# Designing a minibinder against a MoaD/ThiS family protein

The target is a MoaD/ThiS family protein from the Terrabacteria group.

Target sequence: MTSIELRLPSMLASAAGGSTRIRVTGETARQALDDAFARHPLLRTHLLDEEGHVREHVHLFLNEDDIRERLAAELHEGDQLVVLQQMSGGRS

Starting binder: QSRLSIETALELFEMYIEQSEEDEEEEFDEYNMNFLFRIISKQITRQIKSSPKNGRQVRSLIRRLIELKERFEEAVEERRRRRRRRRR

Nothing here is measured in a lab: every structure and every outcome is a computed prediction.

## The binder's opening loop and helices

The first mutant changes binder Leu4 to Ile, Leu36 to Phe and Ile39 to Gly. Leu4 rests on target His59 and Phe61, Leu36 grazes target Leu84, and Ile39 meets target Phe61 and Glu64. This binder is predicted to badly underperform the parent sequence, the best design so far, which stays unchanged. No reliable complex emerges. Glycine removes a packing side chain and tends to loosen helices, but the replacements cannot be judged separately.

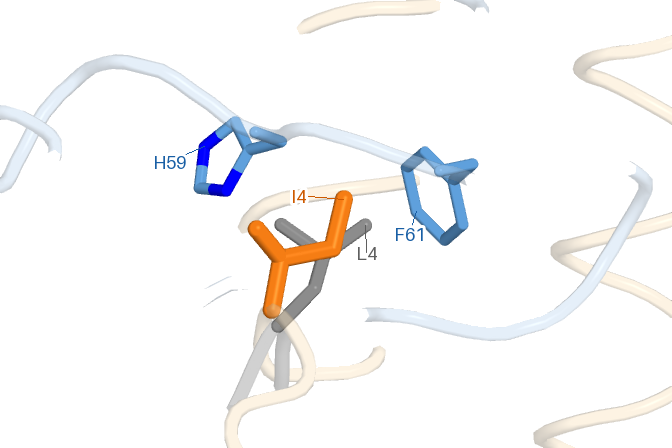
Leu4 to Ile, overlaid on the parent's pose by target His59 and Phe61, with the old side chain gray, the new orange and target residues blue. Dashes in these pictures mark polar contacts in a single prediction; the text goes by what most predictions agree on, which may be fewer bonds.

Next come binder Phe28 to Asp, at a loop position with no stable target contact, and Ile39 to Val, in the second helix. Predicted binding seems stronger than for the parent sequence, and both are kept. Asp28 forms a salt bridge with target Arg7 and touches Thr20, while Val39 still meets target Phe61 and Glu64. A polar residue may suit this loop better, though either replacement could be responsible.

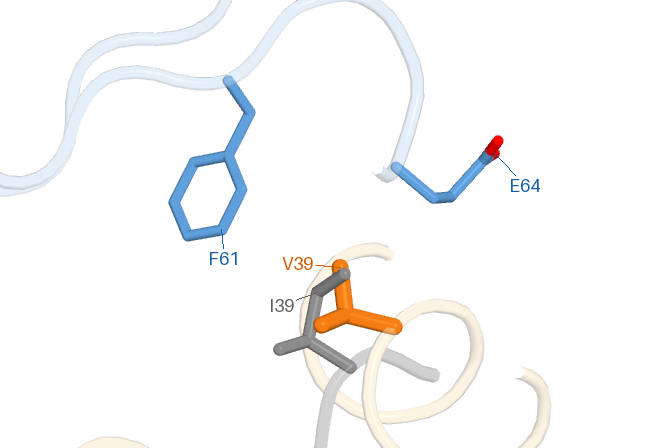
Ile39 to Val, with target Phe61 and Glu64.

Binder Leu4, now against target Phe61 and Asp66, goes to Met, and first-helix Leu12, against target His59 and Gln86, goes to Ile. Here the pair lowers predicted binding and is dropped. Met4 touches target His59 and Phe61, but Ile12 loses His59, and binder Tyr16 loses its hydrogen bond to the target Gln85 backbone. Isoleucine's early branch may seat the helix less well.

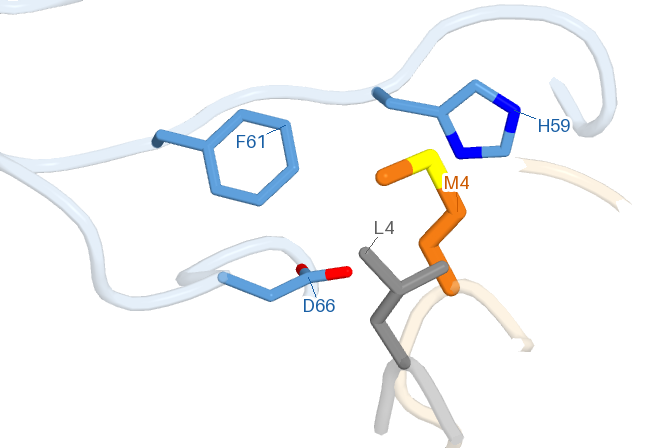
Leu4 to Met, with target His59, Phe61 and Asp66.

## Aromatic residues of the second helix

Binder Phe35, which lies across target Phe61, Asn63, Glu64, Val82 and Leu84, goes to Val. The mutant is expected to underperform the parent sequence and is set aside. Val35 reaches only target Val82, so it is probably too small to cover this largely hydrophobic patch.

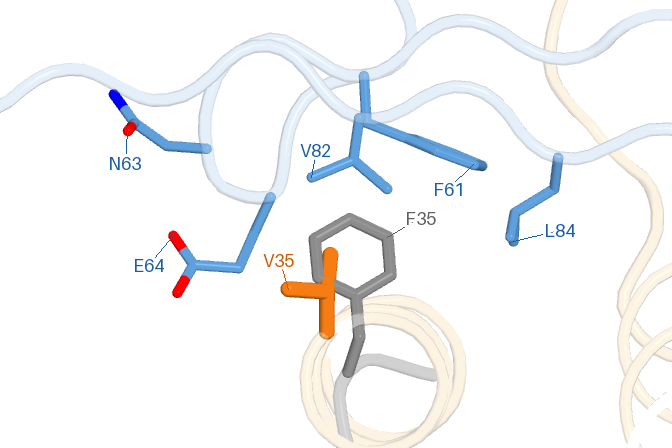
Phe35 to Val, with target Phe61, Asn63, Glu64, Val82 and Leu84.

Binder Tyr31 to Phe removes a hydroxyl from a residue that leans on target Arg7 and hydrogen-bonds to Gln80. Modelled binding seems stronger, and this becomes the parent sequence. Phe31 keeps target Arg7 and adds Val82. Nonpolar packing here appears to be worth more than the lost hydrogen bond.

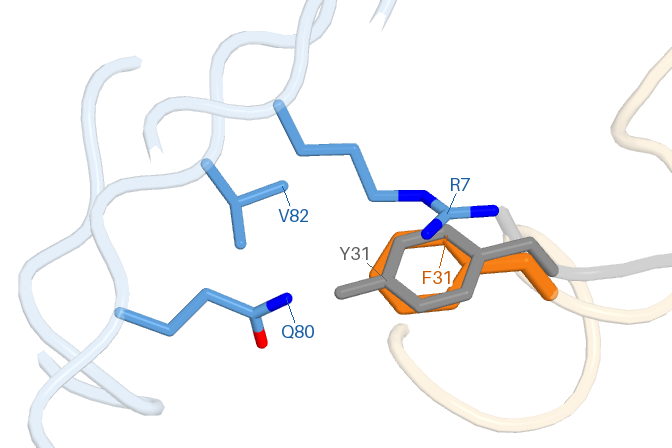
Tyr31 to Phe, with target Arg7, Gln80 and Val82.

The next mutant takes that Phe31 to Glu, and binder Arg3, which brushes target Asp66, to His. Here the replacements lower computed binding, so neither stays. His3 touches target Glu69. Glu31 forms salt bridges with target Arg7 and Arg21 but leaves Val82, and binder Asp28 loses its own bridge to Arg7. The new charge may simply compete with its neighbour while giving up useful packing.

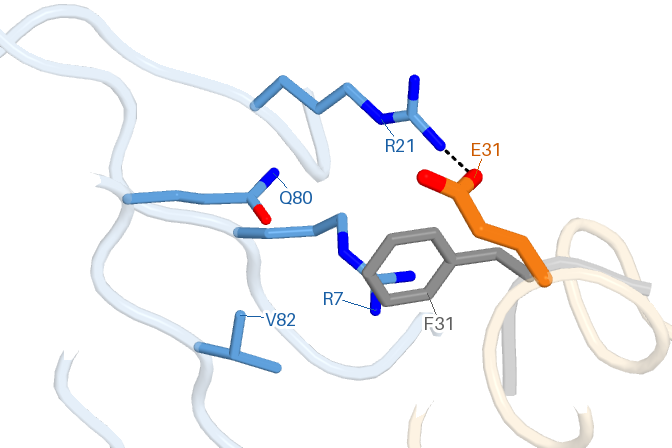
Phe31 to Glu, with target Arg7, Arg21 and Val82.

Binder Arg3, beside target Asp66, goes to Gln, while Phe35, on the patch around target Phe61, goes to Tyr. This binder is predicted to underperform the parent sequence and is discarded. Gln3 settles against target Asp66. Tyr35 hydrogen-bonds to the target Glu64 backbone but loses Asn63 and Leu84, suggesting that the hydroxyl shifts the ring off its seat.

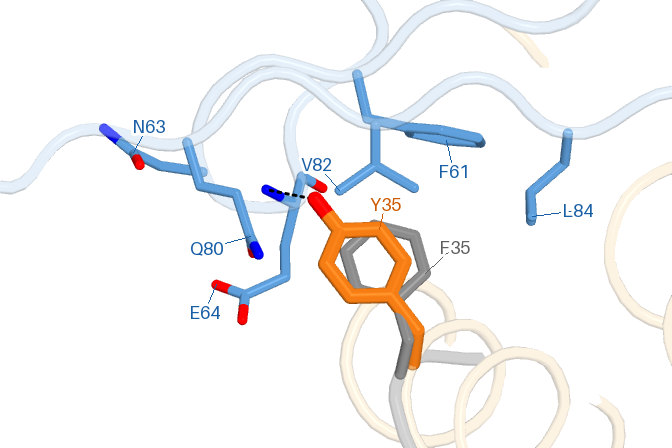
Phe35 to Tyr, with target Phe61, Glu64, Val82 and Leu84.

## The first helix and the connecting loop

Binder Leu12, now nestled among target His59, Leu84 and Gln86, goes to Phe. Predicted affinity seems far lower than for the parent sequence, which stands. Phe12 keeps those neighbours and adds target Gln85, while binder Leu4 slips off target Asp66. The contacts hardly explain so large a drop, though the ring may be too bulky.

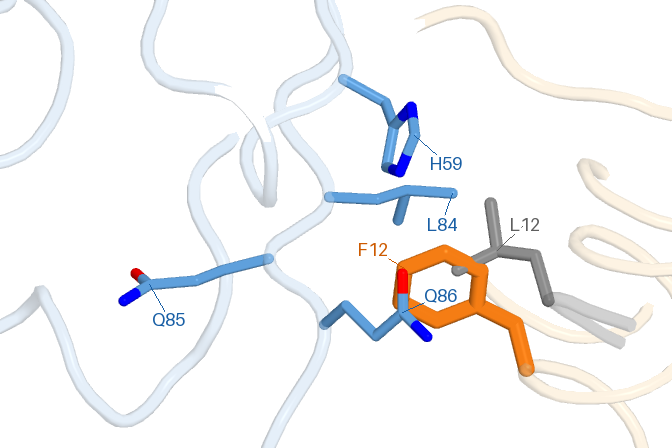
Leu12 to Phe, with target His59, Leu84, Gln85 and Gln86.

Binder Asp28 to Asn removes the charge that pairs with target Arg7. Here the replacement keeps predicted binding about steady, and Asp is retained. Asn28 hydrogen-bonds to target Ser10 instead, so the salt bridge looks dispensable when another polar contact is available.

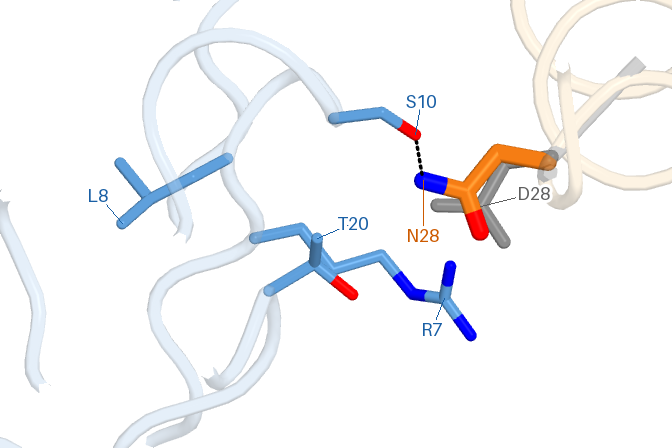
Asp28 to Asn, with target Arg7 and Ser10.

Binder Leu12 to Val, Glu27 to His and Val39 to Asp come together. Leu12 sits by target His59, Leu84 and Gln86, Glu27 skims target Ser10, and Val39 meets target Phe61 and Glu64. The mutant is computed to fall far short of the parent sequence and is dropped. It has no dependable placement on the target. Shortening residue 12 and putting an acid beside target Glu64 are both plausible causes.

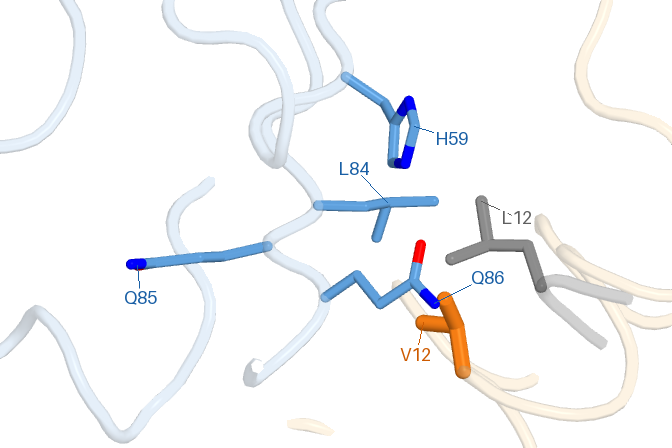
Leu12 to Val, with target His59, Leu84 and Gln86.

Binder Met15, on target Gln86 and Met87, goes to Phe, and Asn32, at the edge of target Leu84, goes to Asp. Modelled binding seems weaker, so the parent sequence remains. Phe15 keeps the same partners, and Asp32 presses on target Leu84. A charge against that hydrophobic side chain may be costly, but it is not tested alone.

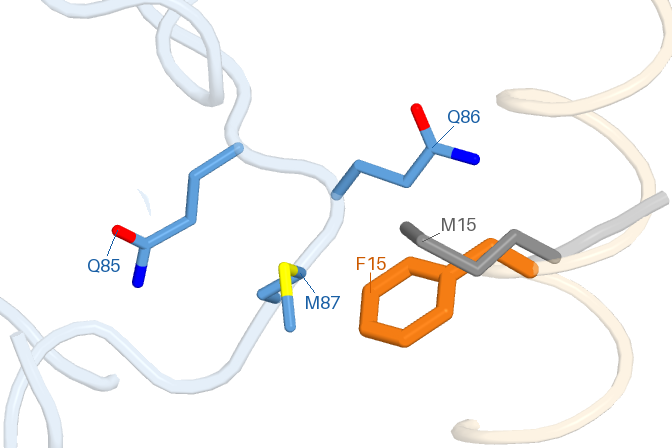
Met15 to Phe, with target Gln86 and Met87.

## Around target His59 and Phe61

Binder Phe35, covering target Phe61, Val82 and Leu84, goes to Arg. Here the replacement sharply lowers predicted binding and is rejected. The binder finds no convincing pose, probably because a flexible, charged side chain cannot stand in for a ring on this nonpolar surface.

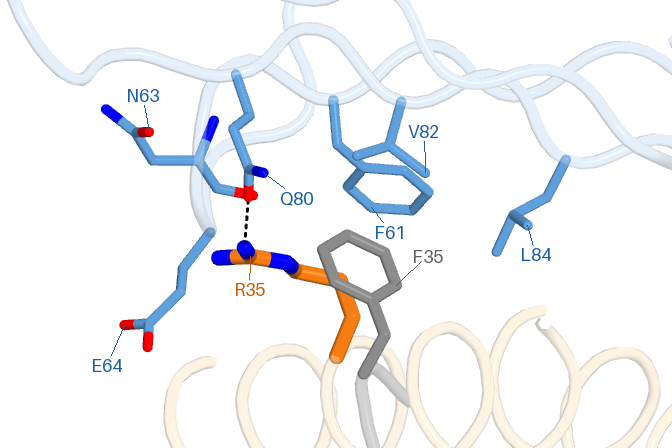
Phe35 to Arg, with target Phe61, Val82 and Leu84.

Binder Leu4, touching target His59, Phe61 and Asp66, goes to Val, and Glu26, hydrogen-bonded to target Ser10, goes to Met. This binder is expected to underperform the parent sequence and is not kept. Val4 holds target Phe61 and Asp66 but falls short of His59, and Met26 has no lasting partner. Either loss could matter.

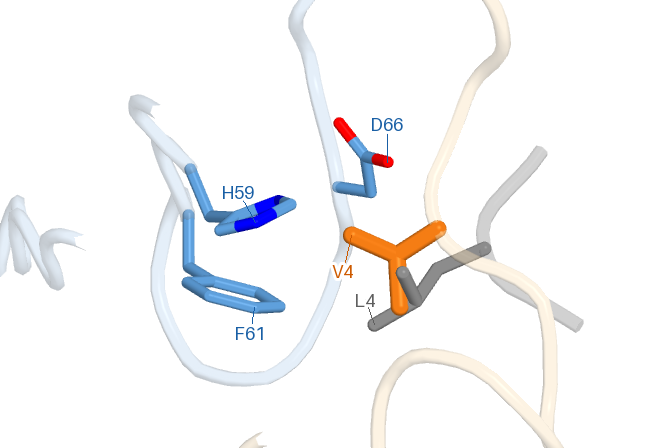
Leu4 to Val, with target His59, Phe61 and Asp66.

Binder Ser2, just within reach of target Asp66, goes to Tyr, and Leu12, among target His59, Leu84 and Gln86, goes to Thr. Computed binding seems far weaker than for the parent sequence, and both are dropped. Tyr2 remains peripheral, whereas Thr12 exchanges leucine's packing for a hydrogen bond to target His59. That exchange is the likelier cause.

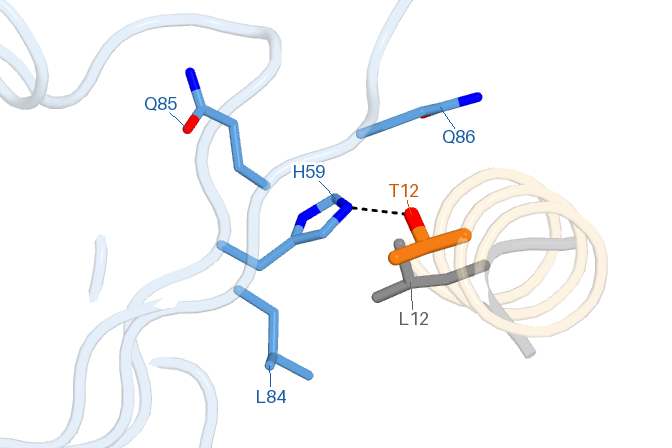
Leu12 to Thr, with target His59, Leu84 and Gln86.

The next mutant combines binder Arg3 to Gln, Leu4 to Ile and Asn32 to Val. Arg3 brushes target Asp66, Leu4 rests on target His59, Phe61 and Asp66, and Asn32 grazes target Leu84. Here the replacements raise predicted binding, and all enter the parent sequence. Gln3 and Ile4 both hydrogen-bond to target Asp66, Ile4 preserves leucine's packing, and Val32 stays marginal. Binder Glu27 also takes over target Ser10 from Glu26. A better anchored opening loop may explain the gain, though no replacement is isolated. Gln3 and Ile4 each appeared earlier in a losing mutant, so a combination's result need not apply to its parts.

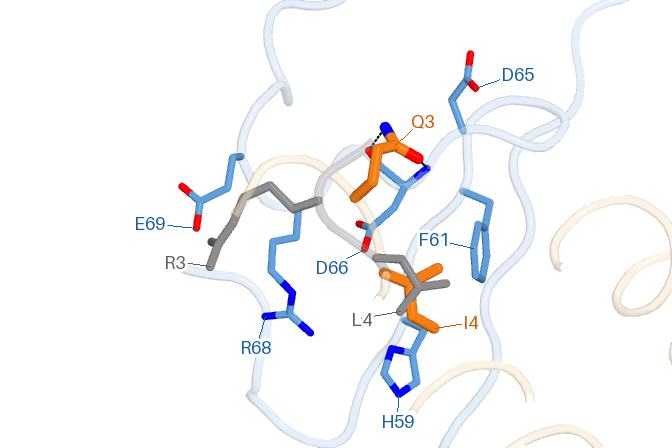
Leu4 to Ile and Arg3 to Gln, with target His59, Phe61 and Asp66.

Binder Thr8 to Ile, Phe35 to Glu and Lys42 to Glu follow. Thr8 skims target His59 and Gln86, Phe35 covers the target Phe61 patch, and Lys42 pairs with target Asp65. The mutant is predicted to trail the parent sequence by a wide margin and is discarded. No trustworthy complex forms. The ring is gone, and the new acids would probably be repelled by target Glu64 and Asp65.

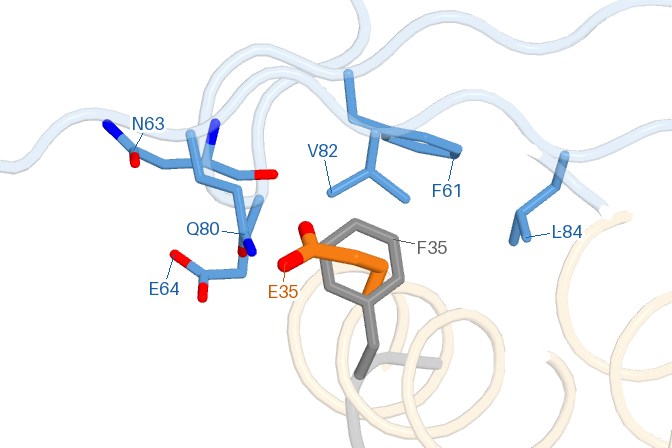
Phe35 to Glu, overlaid on the parent's pose by target Phe61, Glu64, Val82 and Leu84.

Binder Ile4 goes back to Leu, Phe31 to Thr and Val39 to Phe. Ile4 holds target His59, Phe61 and Asp66, Phe31 covers target Arg7, Gln80 and Val82, and Val39 meets target Phe61 and Glu64. Modelled affinity seems much lower, leaving the parent sequence in place. Binder Leu4 and Gln3 let go of target Asp66, Thr31 keeps only target Arg7, and Phe39 only target Phe61. With losses so widespread, the cause may be shared.

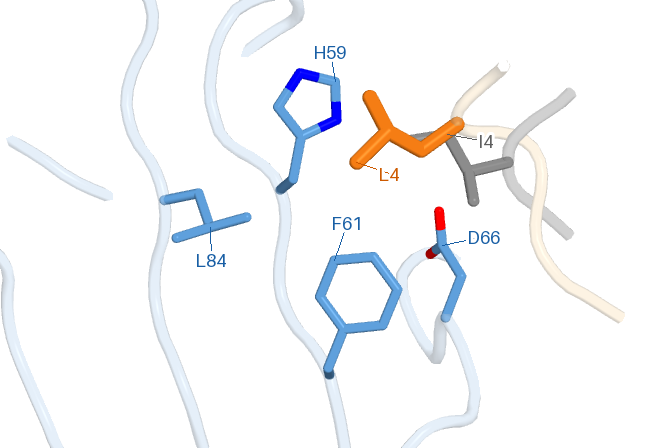
Ile4 to Leu, with target His59, Phe61 and Asp66.

## The first helix beside target Gln86

Binder Leu12, against target His59, Leu84 and Gln86, goes to Glu. Here the replacement greatly lowers computed binding and is not adopted. Glu12 leaves target His59 and Leu84 to hydrogen-bond with Met87 and Ser88, and binder Tyr16 also loses target Leu84. The polar contacts apparently cannot make up for leucine's close fit.

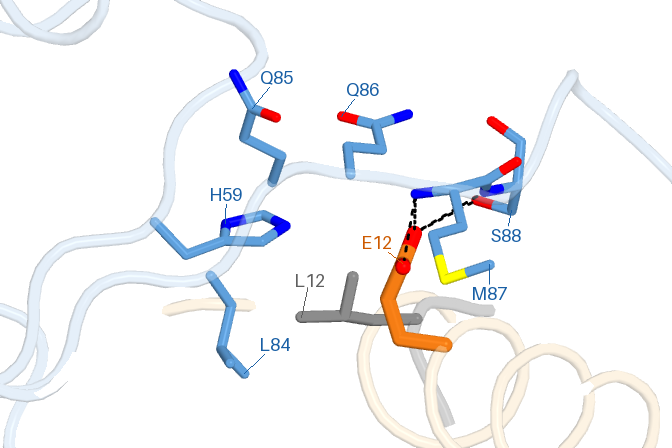
Leu12 to Glu, with target His59, Leu84, Gln86, Met87 and Ser88.

Binder Met15, lying along target Gln86 and Met87, goes to Gln. This binder is predicted to roughly match the parent sequence, so Met stays. Gln15 preserves that packing and hydrogen-bonds to the backbone of target Gln85 and Met87. Its similar length and flexibility may suffice against this loop.

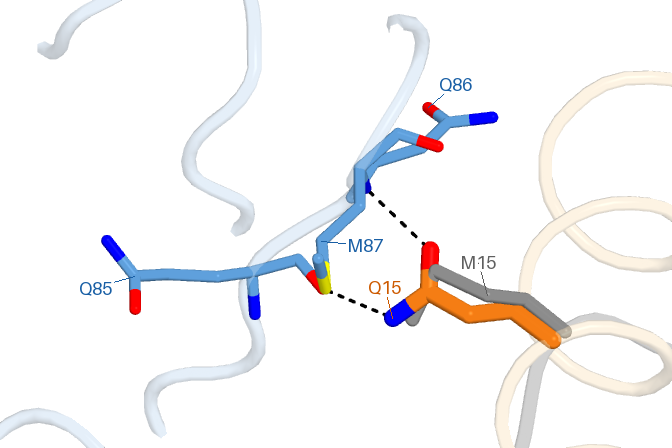
Met15 to Gln, with target Gln85, Gln86 and Met87.

## What the target asks of a binder

The best design carries Arg3 to Gln, Leu4 to Ile, Phe28 to Asp, Tyr31 to Phe, Asn32 to Val and Ile39 to Val. It is predicted to bind far better than the starting design, with a confidently modelled interface.

Final binder: QSQISIETALELFEMYIEQSEEDEEEEDDEFVMNFLFRVISKQITRQIKSSPKNGRQVRSLIRRLIELKERFEEAVEERRRRRRRRRR

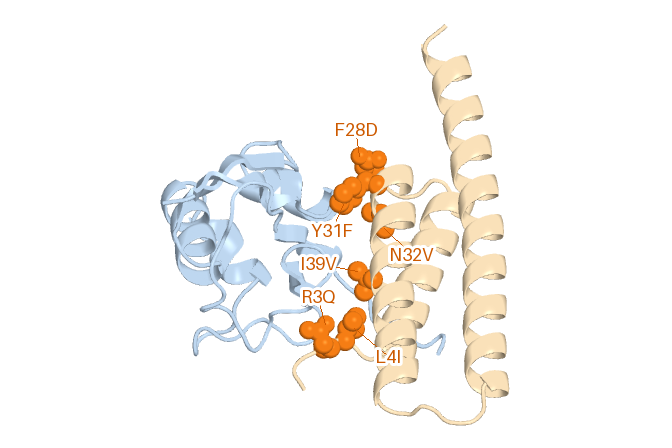
The final complex, with the target pale blue, the binder pale orange and side chains that differ from the start as orange spheres.

The predictions favor closely fitted hydrophobic side chains on the strand surface formed by target His59, Phe61, Val82 and Leu84. Binder Leu12 and Phe35 look most demanding, since every mutant altering either fares worse. Phe is preferred to Tyr at binder position 31, beside target Arg7 and Val82. Ile4 and Val39 suit target Phe61, and Tyr16 joins packing on target Leu84 with a hydrogen bond to the Gln85 backbone, though these have less direct support.

Around that core, the modelled design uses polar residues: Gln3 at target Asp66, Glu27 at target Ser10, and Arg38, Lys42 and Arg46 facing target Glu64 and Asp65. Binder position 28 accepts Asp or Asn, and position 15 accepts Met or Gln. The predictions argue against charges or size changes at binder positions 12 and 35, against trading core packing for hydrogen bonds or salt bridges, and, more tentatively, against Gly at 39 or acids at 39 and 42.